Editing an antibody against a Microscilla lipoprotein

The starting design is an antibody Fv that sits against a helical patch of a putative lipoprotein from Microscilla, touching it mostly through the first binding loop of the light chain, CDR-L1. Every structure here, and the effect of every edit, is inferred from computer modelling rather than measured.

The target sequence, which may be one domain of the protein: MLMKNKVSLIFCIPIILLSSCQTKETQVQHSIQQLNQFTTQLLRKTKEKPDLITGIKDAQEYLTANKNNMRQHIELTKTTSRVQVSEKTMKAWQAAVTANLTKVETLKKVHIGQALQNEELAKQLNKLVKEYKDLLQK

The starting heavy and light chains: VH: EVQLQQSGPELVKPGASVKVSCKASGYTSTDKRIYWVKQSHGKSLEWIGYIDLDDGSTSYNQKFKGKATLTVDKSSSTAFMHLNSLTSEDSAVYYCARVLRLLEGSDYYWGQGTSVTVSS VL: DIVLTQSPASLAVSLGQRATISCKASQSLTFWDYNFLNWYQQKPGQPPKLLIYAASDRASAIPARFSGSGSGTDFTLNIHPVQEEDAATYYCQQILRYPYTFGGGTKLEIK

Folding the sequences together gives this model.
Amino acid sequence: MLMKNKVSLIFCIPIILLSSCQTKETQVQHSIQQLNQFTTQLLRKTKEKPDLITGIKDAQEYLTANKNNMRQHIELTKTTSRVQVSEKTMKAWQAAVTANLTKVETLKKVHIGQALQNEELAKQLNKLVKEYKDLLQK
Amino acid sequence: EVQLQQSGPELVKPGASVKVSCKASGYTSTDKRIYWVKQSHGKSLEWIGYIDLDDGSTSYNQKFKGKATLTVDKSSSTAFMHLNSLTSEDSAVYYCARVLRLLEGSDYYWGQGTSVTVSS
Amino acid sequence: DIVLTQSPASLAVSLGQRATISCKASQSLTFWDYNFLNWYQQKPGQPPKLLIYAASDRASAIPARFSGSGSGTDFTLNIHPVQEEDAATYYCQQILRYPYTFGGGTKLEIK
Repeated sequence: MLMKNKVSLIFCIPIILLSSCQTKETQVQHSIQQLNQFTTQLLRKTKEKPDLITGIKDAQEYLTANKNNMRQHIELTKTTSRVQVSEKTMKAWQAAVTANLTKVETLKKVHIGQALQNEELAKQLNKLVKEYKDLLQK
Repeated sequence: EVQLQQSGPELVKPGASVKVSCKASGYTSTDKRIYWVKQSHGKSLEWIGYIDLDDGSTSYNQKFKGKATLTVDKSSSTAFMHLNSLTSEDSAVYYCARVLRLLEGSDYYWGQGTSVTVSS
Repeated sequence: DIVLTQSPASLAVSLGQRATISCKASQSLTFWDYNFLNWYQQKPGQPPKLLIYAASDRASAIPARFSGSGSGTDFTLNIHPVQEEDAATYYCQQILRYPYTFGGGTKLEIK
């Protein structure tokens, strides 16, 4: 699929070792994209239904279904050394974590007026936000 | 930017009724509630209630149920407060206000106030 | 209804000094670590102007000499250094529960 009669040699056998040829730099950059997509999809679930509590529950189901995959990306970044990944990329990861934590915490602020008047909404929204934060920070 | 323009001063007799208007203009985003506040001369502020400009839903301070009735003309983005059976205790400046967001650093917008004087 | 008790009812402060205004609530105003207390400035013939929201956050274009603090039931507005244009009446308001009640006000005069 990829060869035009020229071989770009990267210290890996082209097909057999392709997954092992990914640099840690590229793997962390992919993890940033996955974190952003995970958070974007989580937040979208909260808005897809006219009933907010149902949307929050849908977002909770999405989080539960995807948390193990996201945990693998988080563990990847924890085991990455500075020799393997540029300072720029590690700062980008840290910035992405902070930005996405802020986006999800903002759900509480956006819906605080409704949560003040609805104990079940307050409970479900607080649970969603807490579990997201626990995933990224633990 | 939201601006609130209230109707002019009212001088009325006891037992009469008055209708205060509050026209919202400027760009609006999310919260469509107009709040009403009473301030008697030299006294603190009392929250009367709100009306939603979009669906007309209301909430009243129990103290003002039966005294104040809030309505809306959706086509002109104008909220109205009707005060009935006026007495000297109803003499006050009445404000309308709009709060865009409770905790997001939103500016609160206040009308200029409408003086209602009930005199015999 | 949530009762807000302001103190003092009035105070006189010299230019450049600190004014301290207290607001005590009959119930906690804290929910999810947010404090549902606002501070307003009102000058004669004018509507109230928002100074502080969420107990400690300055509203747009409010000078840094205005600061708010506190949580739960005890809140404080500080003005330091006091300037001539700060002569006004100050009100706290809770926005946790309808009706959104106000404190009785504190009149600040400049000596």

Numbering runs sequentially along each chain. Binder residues are marked heavy or light, and the others belong to the target.

Light W32 lies across K108, I112, A115, A122, L125 and N126. Light F31 covers I112, A115 and L116, and light F36 touches I112 and L116. Light Y34 rests on K109 and hydrogen bonds to E105, while heavy L103 reaches from CDR-H3 to I112. Each mutant is made from the best design so far and compared with it.

What does light Y34M/L96I do? Light Y34 touches E105 and K109, and light L96, in CDR-L3, just grazes L116.

Prediction: binding is essentially unchanged, so the starting design stays. Light M34 keeps the K109 contact but gives up the E105 hydrogen bond. Light I96 settles against L116, while heavy L103 leaves I112. Gains and losses may cancel.

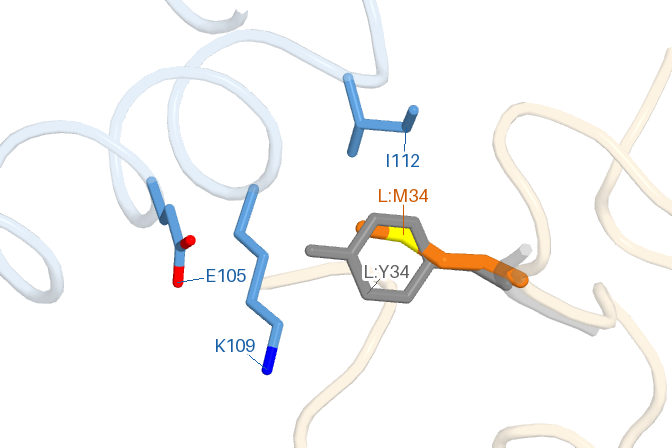
Light Y34M near target E105, K109 and I112, with the old side chain gray, the new one orange and target residues blue. Here and below, any dashes link polar atoms that lie close in one sampled model; the discussion ignores those that don't recur across predictions.

How does heavy L103R/light L96V fare? Heavy L103 leans on I112, and light L96 has only its marginal contact with L116.

Prediction: binding is reduced, and the edits are dropped. Heavy R103 lies against V110 instead of I112, and light V96 still only grazes L116. A long, charged arginine is probably a poor substitute for leucine beside a hydrophobic isoleucine, though the edits are not tested apart.

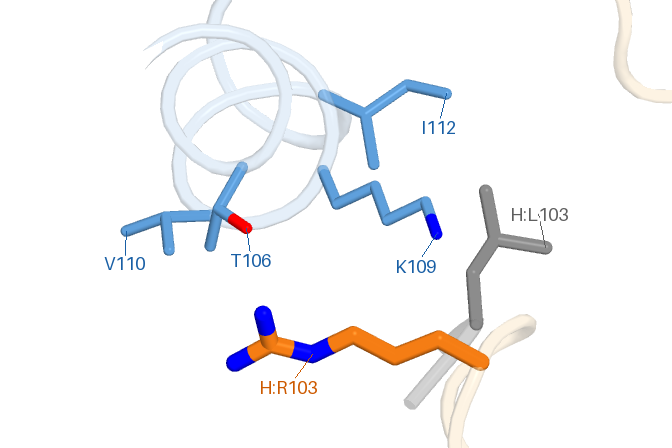
Heavy L103R with target T106, K109, V110 and I112.

What about heavy E104Y/light W32H? Heavy E104, in CDR-H3, brushes K109. Light W32 spans the patch from K108 to N126.

Prediction: binding is greatly reduced, with no reliable placement of the antibody, and neither edit is kept. Histidine is smaller and more polar than tryptophan and is unlikely to cover the same surface. Removing an acid near K109 could also contribute.

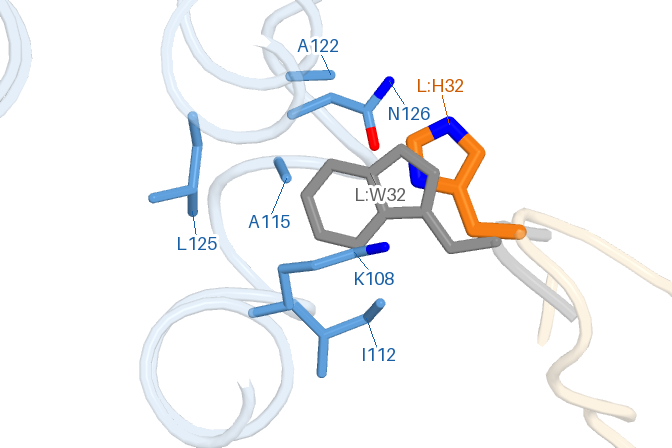
Light W32H, laid onto the earlier design's pose, with target K108, I112, A115, A122, L125 and N126.

What happens with heavy R101N/light Y34F? Heavy R101, in CDR-H3, has no consistent target contact. Light Y34 lies on K109 with its hydroxyl bonded to E105.

Prediction: binding is improved, and this mutant becomes the best design so far. Heavy N101 hydrogen bonds to the backbone of K109. Light F34 loses the E105 bond but rests on both K108 and K109, and heavy L103 picks up K109 too. Lysine has a long hydrocarbon stem that a ring can lie against, and a neutral asparagine may approach a lysine-rich site more easily than arginine. Either edit, or both, could supply the gain.

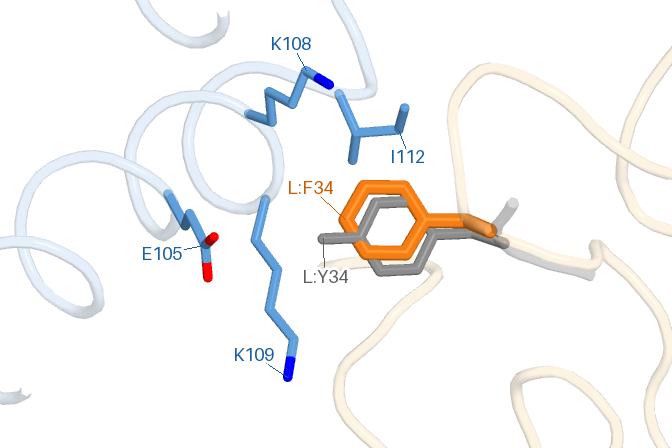
Light Y34F with target E105, K108, K109 and I112.

How does the interface respond to heavy L103I/light W32F? Heavy L103 now touches K109 and I112, and light W32 retains its broad footprint.

Prediction: binding drops sharply, no dependable pose emerges, and the mutant is set aside. Both edits preserve hydrophobic character but alter shape: isoleucine branches closer to the backbone, and phenylalanine has a smaller ring system. Like histidine, it may be too small to replace the tryptophan, although each came with a second edit.

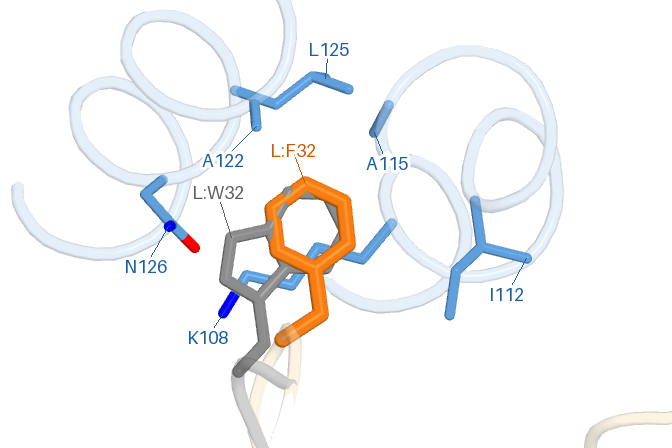
Light W32F with target K108, I112, A115, A122, L125 and N126.

What does light F34V do on its own? The phenylalanine lies against K108 and K109.

Prediction: a large reduction in binding, so light F34 stays. The antibody shifts, and light V34 touches I112 instead of the lysines. Heavy N101 loses its hydrogen bond, and heavy L103 loses both K109 and I112. Valine seems too short to reach the lysine stems, and this position apparently helps hold the heavy chain in place as well.

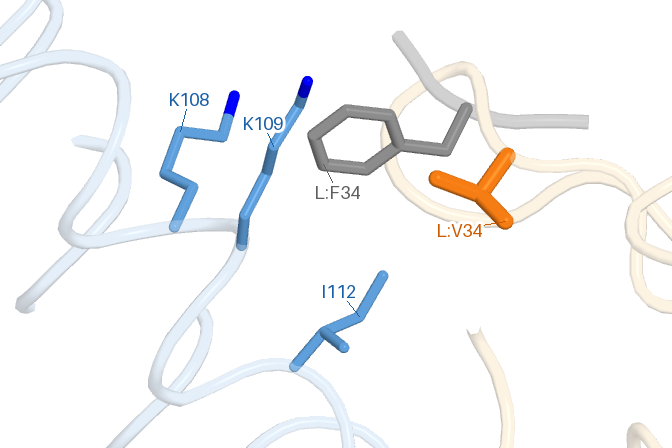
Light F34V with target K108, K109 and I112.

And light D33R? In the best design so far, this CDR-L1 aspartate forms a salt bridge with K108.

Prediction: binding is severely reduced, with no trustworthy pose, and the aspartate is retained. This single edit puts a positive charge where a negative one paired with lysine, probably turning attraction into repulsion while adding bulk.

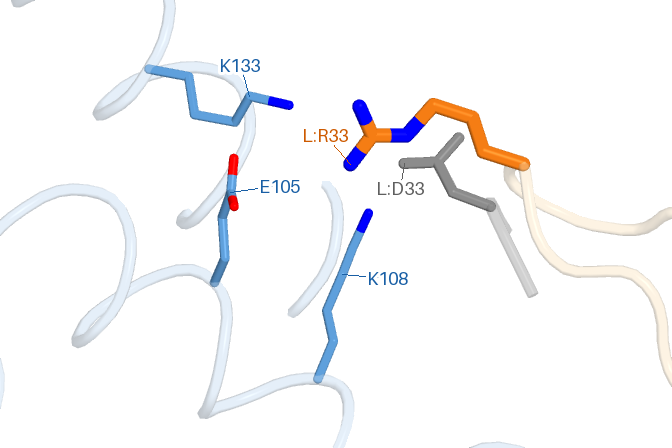
Light D33R, laid onto the earlier design's pose, with target E105, K108 and K133.

What comes of light F36W/Y98T? Light F36 sits on I112 and L116, and light Y98, in CDR-L3, lightly touches Q117.

Prediction: binding falls steeply, the complex has no convincing arrangement, and both edits are discarded. Tryptophan may crowd the space beside L116, while threonine may fall short of Q117. The pair does not reveal which matters more.

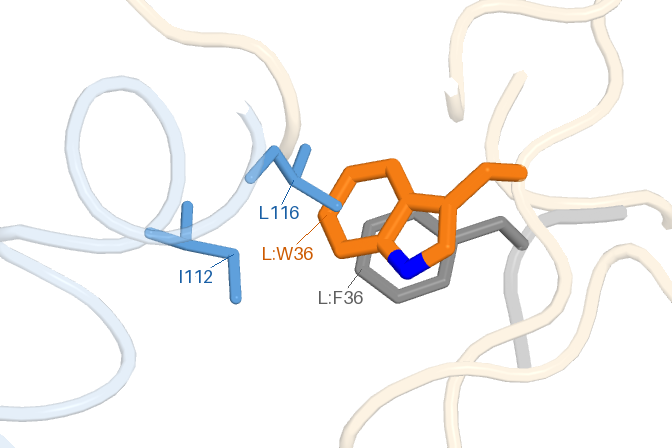
Light F36W with target I112 and L116.

How about heavy V99M/L102F, both in CDR-H3? Heavy V99 makes no lasting contact, and heavy L102 only skims L116.

Prediction: binding is about the same, and the best design so far stands. Neither new side chain engages the target consistently. Light W32 gains a hydrogen bond to the backbone of A122 while heavy N101 loses its bond to K109, which may be an even trade.

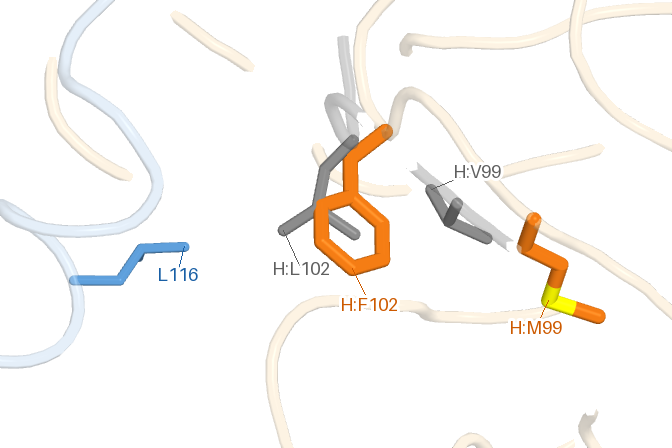
Heavy L102F and V99M with target L116.

What is the effect of light F31I/D33E? Light F31 covers I112, A115 and L116, and light D33 pairs with K108.

Prediction: binding is much reduced and the pose becomes uncertain, so the edits go no further. Isoleucine lacks the flat face that phenylalanine presents to the helix. Glutamate keeps the charge but carries it farther out, possibly spoiling the salt bridge. Either could be responsible.

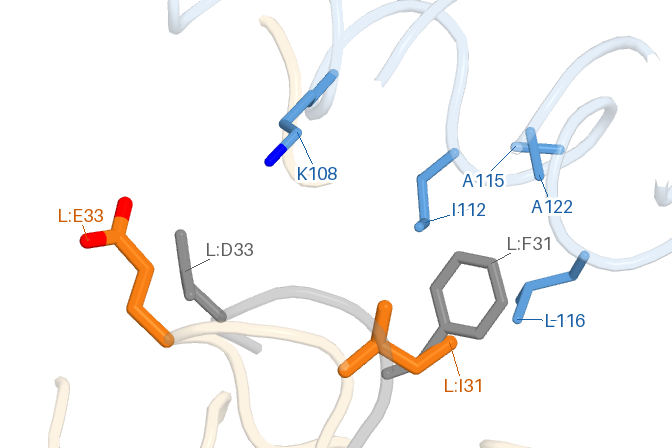
Light F31I and D33E, laid onto the earlier design's pose, with target K108, I112, A115, L116 and A122.

What does heavy D31N/R33K do? Both positions are in CDR-H1, and neither is in regular contact with the target.

Prediction: binding is improved, making this the best design so far. Heavy N31 and K33 make no regular contact either, so the contacts do not explain the gain.

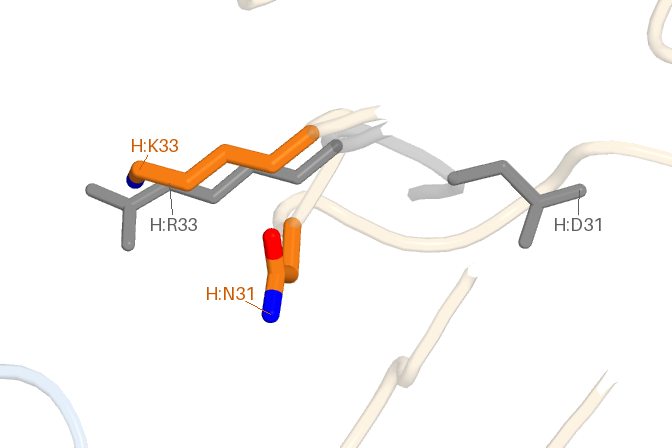
Heavy D31N and R33K, with the old binder laid onto the new pose and no target residue close enough to draw.

How does light F31V/F34Q fare? Light F31 still covers I112, A115 and L116, and light F34 at this stage rests on K109.

Prediction: a heavy loss of binding, with no settled pose, and both phenylalanines stay. One ring gives way to a short side chain and the other to a polar one, which likely strips away much of the loop's nonpolar contact surface.

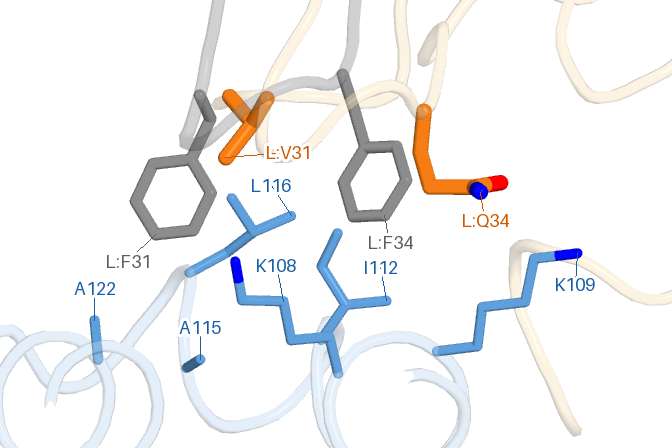
Light F31V and F34Q with target K108, K109, I112, A115, L116 and A122.

What happens with heavy L102E/light F34Y? Heavy L102 skims L116, and light F34, which returns here to its starting tyrosine, lies on K109.

Prediction: binding is strongly reduced, and the mutant is not carried forward. Heavy E102 finds no stable partner. Light Y34 touches I112 rather than K109, light L96 gains L116, and heavy N101 loses its hydrogen bond. Tyrosine did reach K109 in the starting design, so its hydroxyl alone is a doubtful explanation. A new charge near hydrophobic L116 may be part of the cost.

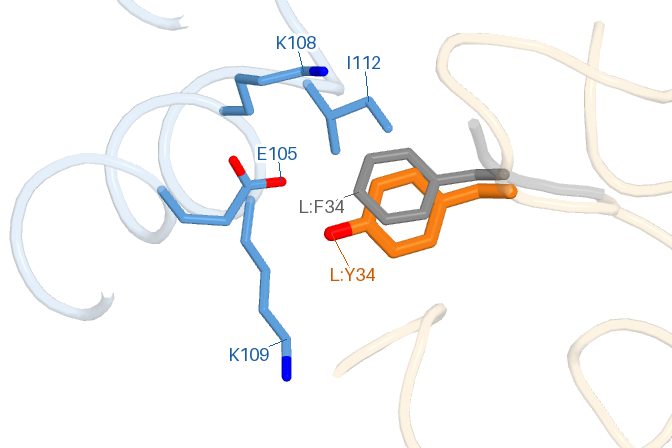
Light F34Y with target E105, K108, K109 and I112.

What about heavy L103E/light F31W? Heavy L103 touches K109 and I112, and light F31 shares I112 while also covering A115 and L116.

Prediction: binding is far weaker, with no credible placement, and neither edit survives. Glutamate could in principle pair with K109, but it suits I112 poorly, and tryptophan may be too large for light position 31. Their effects cannot be separated.

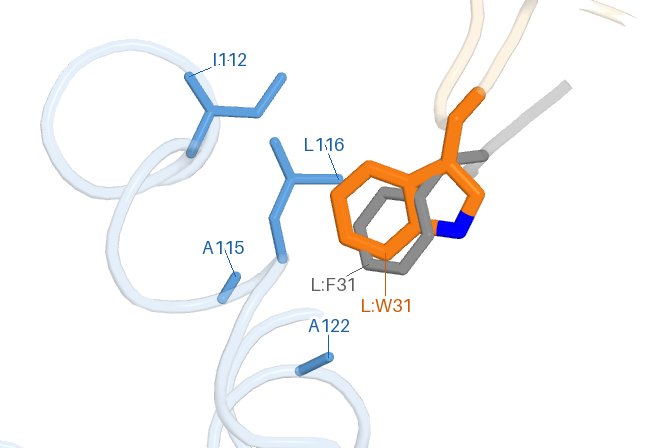
Light F31W with target I112, A115, L116 and A122.

What does light F36L do on its own? The phenylalanine contacts I112 and L116.

Prediction: binding is improved, and the edit joins the best design so far. Light L36 keeps L116 and releases I112, while light W32 gains a hydrogen bond to the backbone of A122. A smaller hydrophobic side chain may let the loop seat better, which would also fit the poor result of the mutant with tryptophan here.

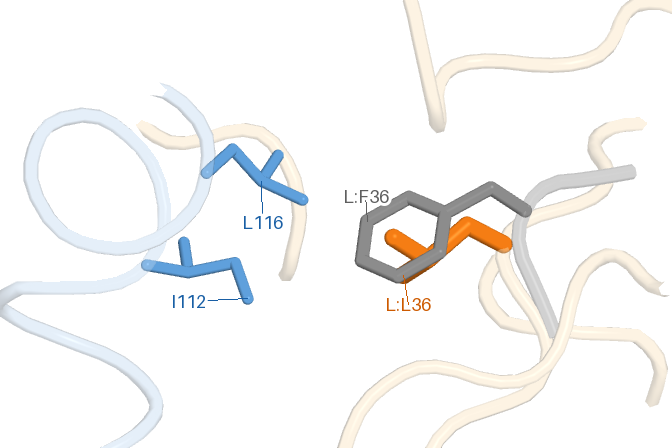
Light F36L with target I112 and L116.

How does light F31Y/D33Y fare? Light F31 now reaches A122 as well as I112, A115 and L116, and light D33 holds its salt bridge with K108.

Prediction: binding is reduced by a wide margin, and the edits are left out. Light Y31 keeps only I112 and L116. Light Y33 lies against E105 and hydrogen bonds to it, but the salt bridge is gone, as is the bond from light W32 to A122. The new E105 contact appears not to make up for those losses.

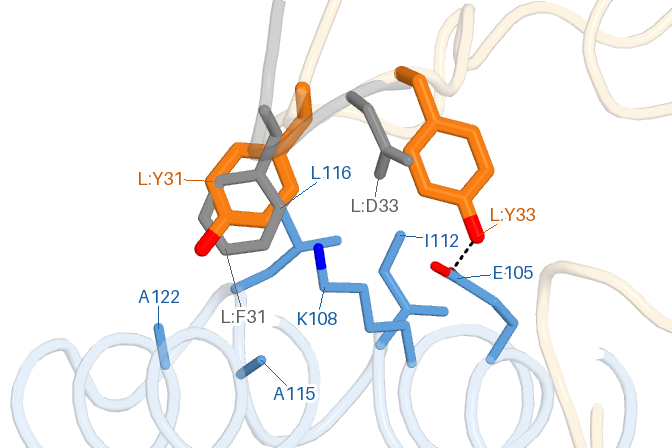
Light F31Y and D33Y with target E105, K108, I112, A115, L116 and A122.

The overall best design carries heavy D31N/R33K/R101N and light Y34F/F36L. Its predicted binding is greatly improved over the start, and its interface is modelled with confidence.

Its sequence: VH: EVQLQQSGPELVKPGASVKVSCKASGYTSTNKKIYWVKQSHGKSLEWIGYIDLDDGSTSYNQKFKGKATLTVDKSSSTAFMHLNSLTSEDSAVYYCARVLNLLEGSDYYWGQGTSVTVSS VL: DIVLTQSPASLAVSLGQRATISCKASQSLTFWDFNLLNWYQQKPGQPPKLLIYAASDRASAIPARFSGSGSGTDFTLNIHPVQEEDAATYYCQQILRYPYTFGGGTKLEIK

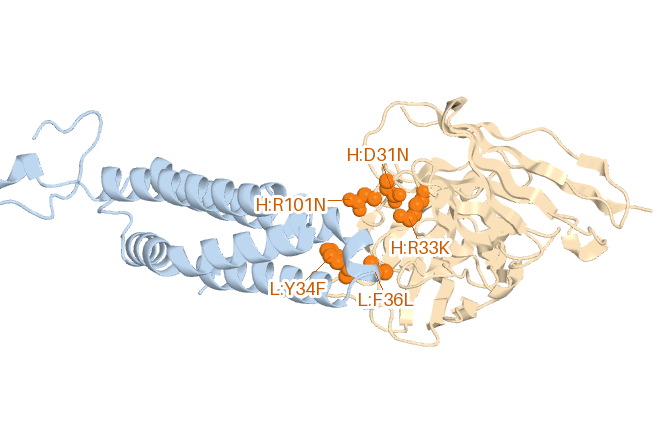
The whole final complex, with the target pale blue, the binder pale orange and side chains that differ from the start as orange spheres.

For this target, the predictions favor a closely fitted hydrophobic cover over I112, A115, L116 and A122, supplied mainly by CDR-L1. That means tryptophan at light 32, reaching to L125 and N126 and bonding to the A122 backbone, phenylalanine at light 31, and the smaller leucine at light 36. Every mutant replacing light F31 or W32 fares much worse, though each also carries another edit.

At the lysines, they favor aspartate at light 33 to pair with K108 and phenylalanine at light 34 to lie along K108 and K109. Heavy N101 bonds to the K109 backbone, heavy L103 spans K109 and I112, and light Y98 rests on Q117 at the edge. Heavy N31 and K33 are favored as a pair, for no visible reason.

The clearest things to avoid are arginine at light 33 and a short side chain such as valine at light 34. Paired edits also argue against extra bulk at light 36, charges at heavy 102 or 103, and giving up the K108 salt bridge for a hydrogen bond to E105.